Researcher: Which surface of the target, a bacterial DUF3791 domain-containing protein, does this 92-residue minibinder cover?

Target: MTTKESAIYGLLEDFGYSQGMILTAMKILSQSKAAQEEVVLYLYDNQPTEKEFIEYLADICEGNKQNK

Starting binder: PSILDKLREVFKELNAFDAEVDRRLEAAVATGKPNIAKAMVIAIIKDFLENAIKSGVEFTPEILRKIAELMDLADELQELFRRANGGADANN

In silico complex, binder last:
């Protein structure tokens, strides 16, 4: 786990998300450096609930699919 | 379909429905207490997430949206019981 990934992990803990949610998020975010950079801003800007964060992760997963 | 039936259906779609999950869902509904019922459903969701990670489950957008639906249903269950308890903020 990189230094940036470790920082994101700690930030998610600070938001009070469950362990399962945090590990799910890190698995998804490990696939995209761009997503890792964006999630920090998203979290600070939106202070999402777990539900809102899961929907954000779903959107990231759709963006990770090959598009045209 | 009842909120309980909707919860059962989503756990089935996640391939995460068994007799233990059903017993826990029934117990949550049987409390009739808004905050306790929601907390019990959330605990089932947390257990699913932890087990899925240990089992190496791929978290597709479809799976993630079903998890969000479970969280919405937990909120709906809480609100149902709040209204059933007189329409005021219930602390149970």
């Amino acid at each position: 786990m990189t230094t940036k990934e470790s920082a994101i992990y700690g930030l998610l803990e600070d938001f009070g998300y469950s362990q399962g949610m945090i590990l799910t998020a890190m698995k998804i975010l490990s696939q995209s450096k761009a997503a890792q950079e964006e999630v920090v801003l998203y979290l600070y800007d939106n202070q999402p609930t777990e539900k809102e964060f899961i929907e954000y992760l779903a959107d990231i997963c759709e963006g990770n699919k090959q598009n045209k | 379909p009842s909120i309980l039936d909707k919860l059962r259906e989503v756990f089935k779609e996640l391939n995460a429905f068994d007799a233990e999950v059903d017993r826990r869902l029934e117990a949550a509904v049987a409390t009739g207490k808004p905050n306790i019922a929601k907390a019990m459903v959330i605990a089932i969701i947390k257990d699913f997430l932890e087990n899925a990670i240990k089992s190496g489950v791929e978290f597709t957008p479809e799976i993630l949206r079903k998890i969000a639906e479970l969280m919405d249903l937990a909120d709906e269950l809480q609100e149902l019981f709040r209204r059933a308890n007189g329409g005021a903020d219930a602390n149970n």

Modeller: It covers two largely helical stretches, target S18 to I28 and E50 to K65, using its third and fourth helices and the loop between them. All structures and binding effects here are computed, not measured. Residues are the binder's unless I assign them to the target, and the template is the best design so far.

Researcher: How would M71F fare against the starting design?

Modeller: Likely far better, so it becomes the template. On helix 4, M71 touches only target K51, while F71 also reaches target M21 and E50. The ring probably fills the space between the two stretches more fully.

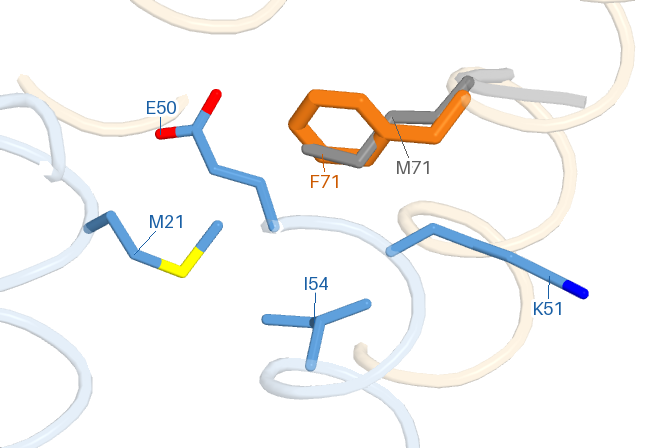
M71F beside target M21, E50, K51 and I54, with the old side chain gray, the new one orange and target residues blue. Each close-up shows one of several predicted models, with close polar atoms joined by dashes; a bond that most other predictions lack is treated as absent in the text.

Researcher: Would you anticipate weaker binding with I42H?

Modeller: No, better binding is anticipated, and it is kept. On helix 3, I42 has no steady target contact and H42 only grazes target E50, while F59 loses target K27. These contacts do not explain the gain.

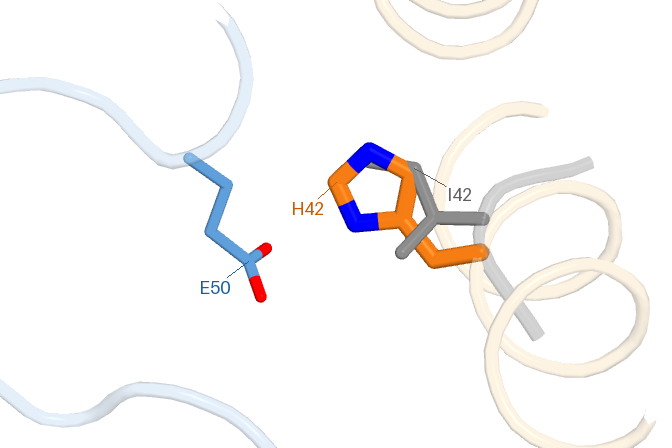
I42H beside target E50.

Researcher: Is K46Q+D72E expected to enhance or reduce affinity?

Modeller: It is expected to enhance it, and both carry forward. Position 46 on helix 3 still touches target S18. On helix 4, E72 stays against target K51 without the salt bridge D72 makes, and F59 regains target K27. Neither substitution can be credited alone.

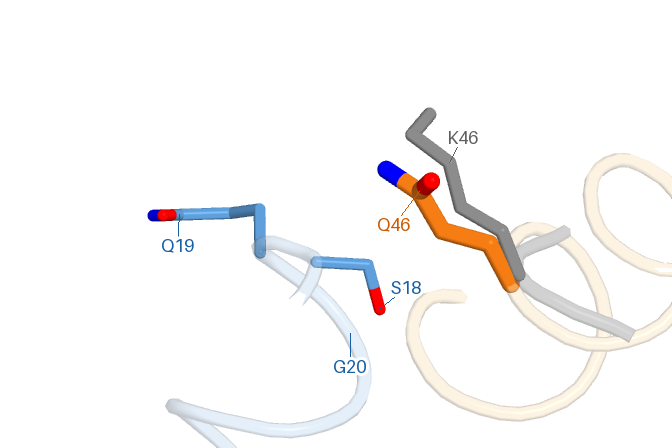
K46Q beside target S18, Q19 and G20.

Researcher: Does Q46G+I53V tend to improve or spoil binding?

Modeller: It is predicted to improve it, so both join the template. G46 only brushes target S18 and G20, while V53, also on helix 3, retains target L23 and T24. L49 picks up target M21, and F71 target I54. Perhaps smaller side chains let the helices settle closer.

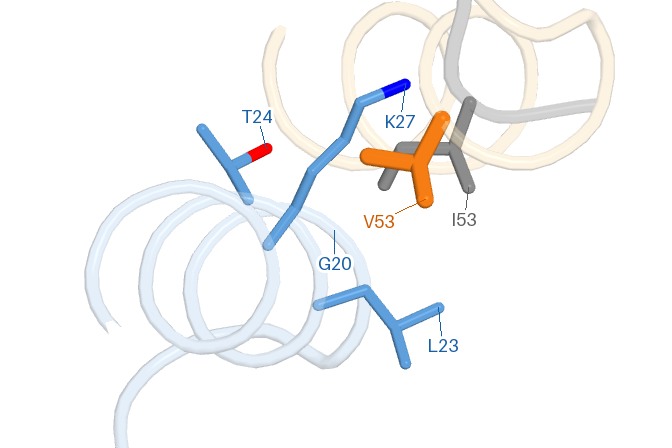
I53V beside target G20, L23, T24 and K27.

Researcher: What affinity change is expected for A27E+V57I?

Modeller: None to speak of is expected, so the template stays. Position 27 on helix 2 has no steady target contact. Loop position 57 hydrogen-bonds to target K27 through the backbone, which either residue can do.

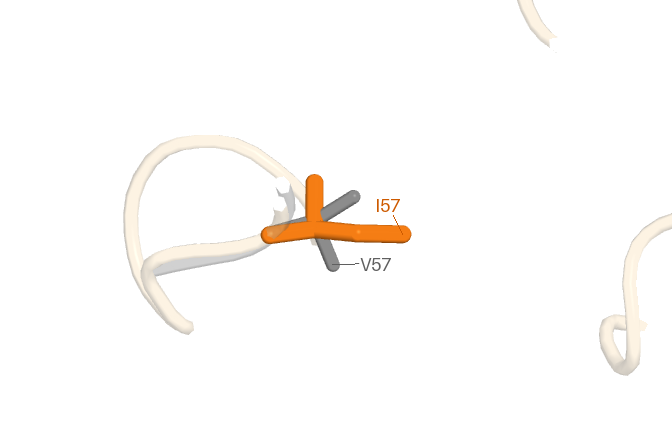
V57I, with no target residue close enough to draw.

Researcher: Is the L49F+L64R mutant a better binder than the template?

Modeller: No, it is predicted to be far poorer and is dropped. L49 on helix 3 lies against target G20 and M21, and L64 on helix 4 nestles among target I28, I54, L57, A58 and C61. The mutant cannot be placed reliably, so its contacts are unknown. Burying charge in that nonpolar patch, or crowding position 49, could be responsible.

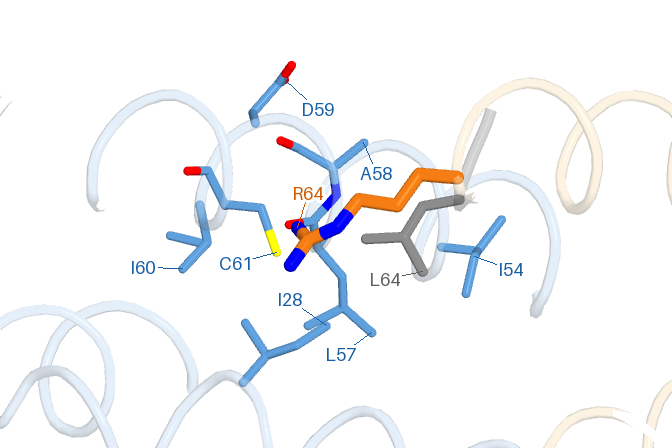
L64R laid onto the template's pose, beside target I28, I54, L57, A58 and C61.

Researcher: How would the binder fare with V53M+F59H?

Modeller: Likely on par with the template, which stays. M53 adds target K27, and E58 forms a salt bridge with it. In the loop, F59 rests on target T24, K27 and I28, whereas H59 merely skims target T24 and C61. L64 also loses target L57. Gains and losses may cancel.

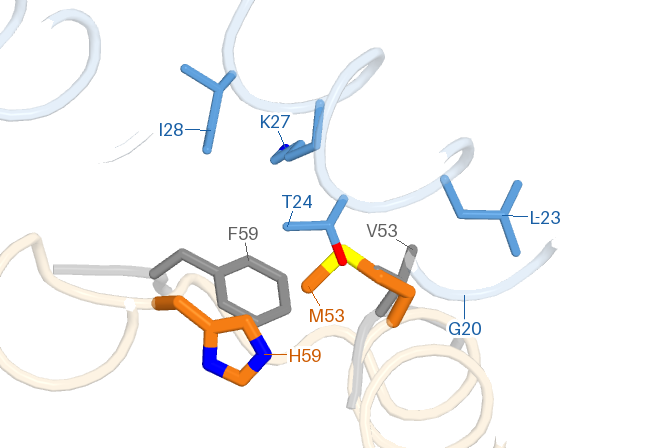
V53M+F59H beside target G20, L23, T24, K27 and I28.

Researcher: Would K54R+E58P bind less well?

Modeller: No, comparable binding is anticipated, and neither is kept. Position 54 on helix 3 makes no steady target contact, and loop position 58 only grazes target K27 either way.

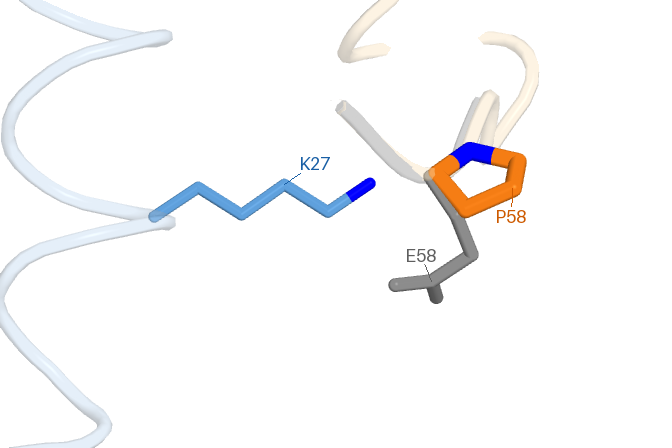
E58P beside target K27.

Researcher: Should P61L+F71M raise or lower affinity?

Modeller: It is expected to lower it, so the template stands. On helix 4, L61 trades target C61 for target A58, and M71 loses target I54. R65 loses its salt bridges to target D59 and E62, though H42 gains a hydrogen bond to target E50. Removing the ring probably contributes, given M71F, but P61L may too.

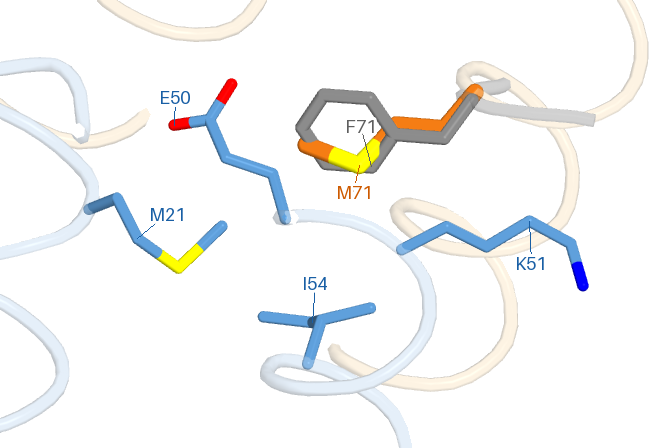
F71M beside target M21, E50, K51 and I54.

Researcher: Does K54G+A68L help or harm binding?

Modeller: Neither, by prediction, and it is set aside. G54 still lacks steady target contact. On helix 4, A68 touches target E55, and L68 adds target K51 and I54. Binder E62 and D75 gain salt bridges to target K65 and K51 respectively, while E72 loses target K51. The added contacts bring no evident benefit.

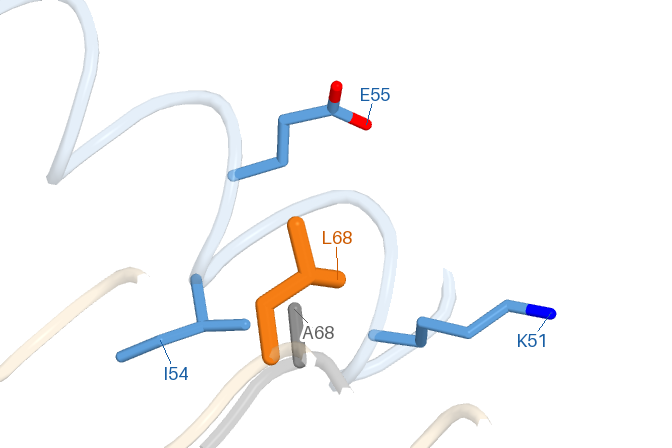
A68L beside target K51, I54 and E55.

Researcher: What is the expected affinity change for L80K?

Modeller: Essentially none is predicted, so L80 remains. Neither side chain at this helix 4 position steadily engages the target.

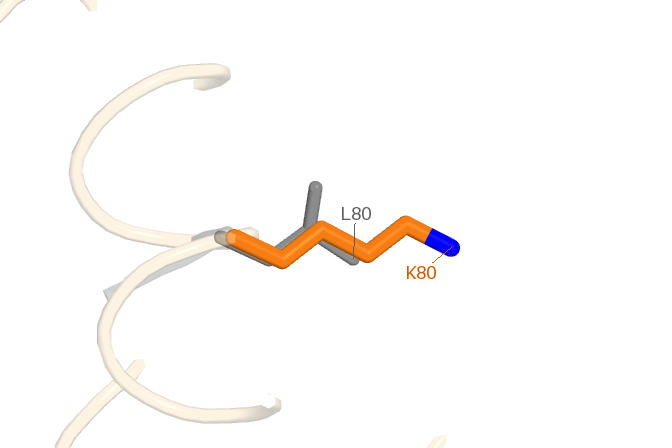
L80K, with no target residue close enough to draw.

Researcher: Does P61A+A68K make a better binder?

Modeller: No, it is modelled on par and is not adopted. A61 swaps target C61 for target A58. K68 reaches target K51 and I54 and forms a salt bridge with target E55, as R65 now does. However, F71 loses target I54 and E72 loses target K51, possibly offsetting the new charge pairs.

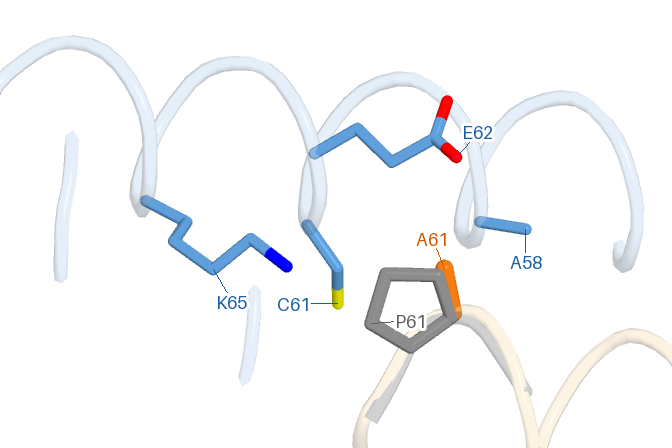
P61A beside target A58, C61, E62 and K65.

Researcher: Were the binder to carry L49V+F59Y, how would it fare?

Modeller: Likely far worse, so both are discarded. The shorter V49 keeps target G20 but loses target M21. Y59 hydrogen-bonds to target T24 but gives up target K27 and I28. V53 loses target T24, and F71 target I54. The polar bond seemingly cannot repay the lost packing, though the substitutions' effects cannot be separated.

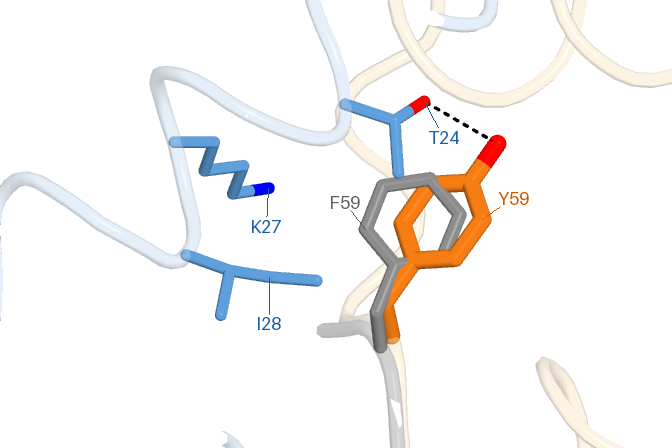
F59Y beside target T24, K27 and I28.

Researcher: Would you anticipate weaker binding from T60E+L64W?

Modeller: Yes, much weaker binding is anticipated, and the template holds. In the loop, E60 pairs with target K65, where T60 has no steady contact. W64 keeps leucine's partners and adds target T24, but F59 loses target T24 and K27, and P61 loses target C61. The bulky indole may displace its neighbours.

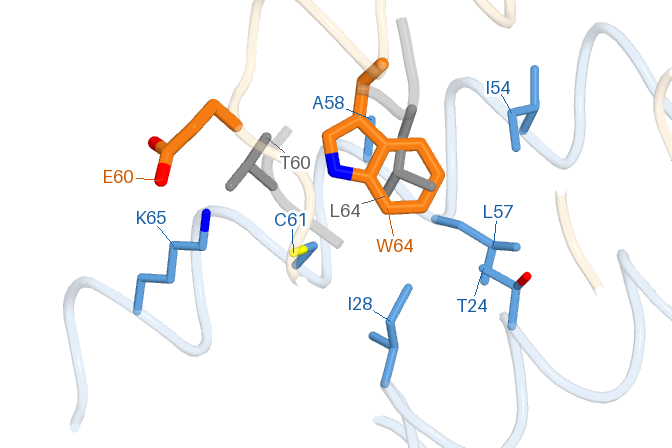
T60E+L64W beside target T24, I28, I54, L57, A58, C61 and K65.

Researcher: Is A68S expected to enhance or reduce affinity?

Modeller: It is expected to do neither, so A68 stays. Serine keeps the contact with target E55 and adds a hydrogen bond, which may merely replace one with water.

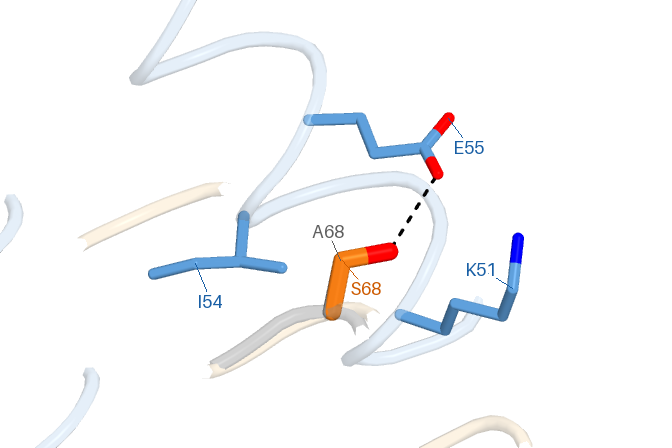
A68S beside target K51, I54 and E55.

Researcher: Does the binder's E50Q substitution improve or spoil binding?

Modeller: It is predicted to do neither and is left out. Charged or neutral, this helix 3 residue only brushes target Q19, G20 and L23.

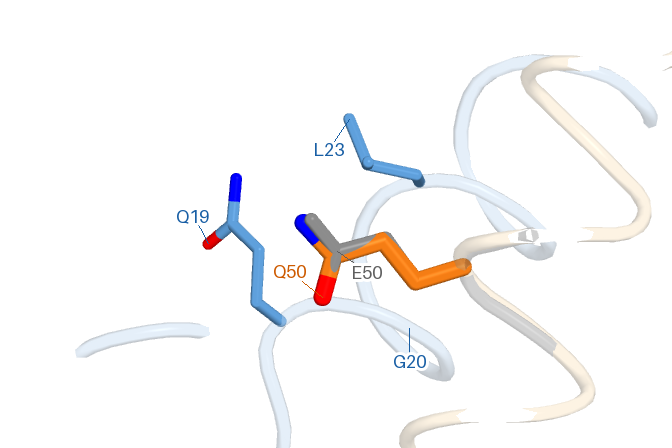
Binder E50Q beside target Q19, G20 and L23.

Researcher: Which design comes out best overall?

Modeller: The one carrying I42H+K46G+I53V+M71F+D72E, predicted to bind far better than the start, with a confidently modelled interface.

Its sequence: PSILDKLREVFKELNAFDAEVDRRLEAAVATGKPNIAKAMVHAIIGDFLENAVKSGVEFTPEILRKIAELFELADELQELFRRANGGADANN

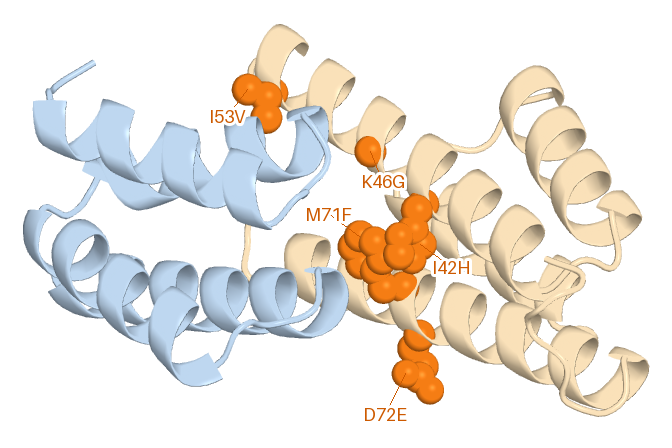
The final complex, target pale blue and binder pale orange, with side chains that differ from the start as orange spheres.

Researcher: What does this target want from a binder?

Modeller: The predictions favor a closely fitted nonpolar core. Phenylalanine at 71, spanning target M21, E50, K51 and I54, has the clearest support. Paired substitutions suggest leucine at 64 for the patch around target I28 and L57, leucine at 49 against target G20 and M21, and phenylalanine at 59 over target T24, K27 and I28, although H59 is tolerated alongside M53.

They also favor histidine at 42 and small residues at 46 and 53 together. The best design retains R65 opposite target D59 and E62, while position 68 accepts varied side chains. Extra salt bridges or hydrogen bonds bring no dependable predicted gain. What the predictions disfavor most are combinations that resize L49 or put charge or great bulk at 64.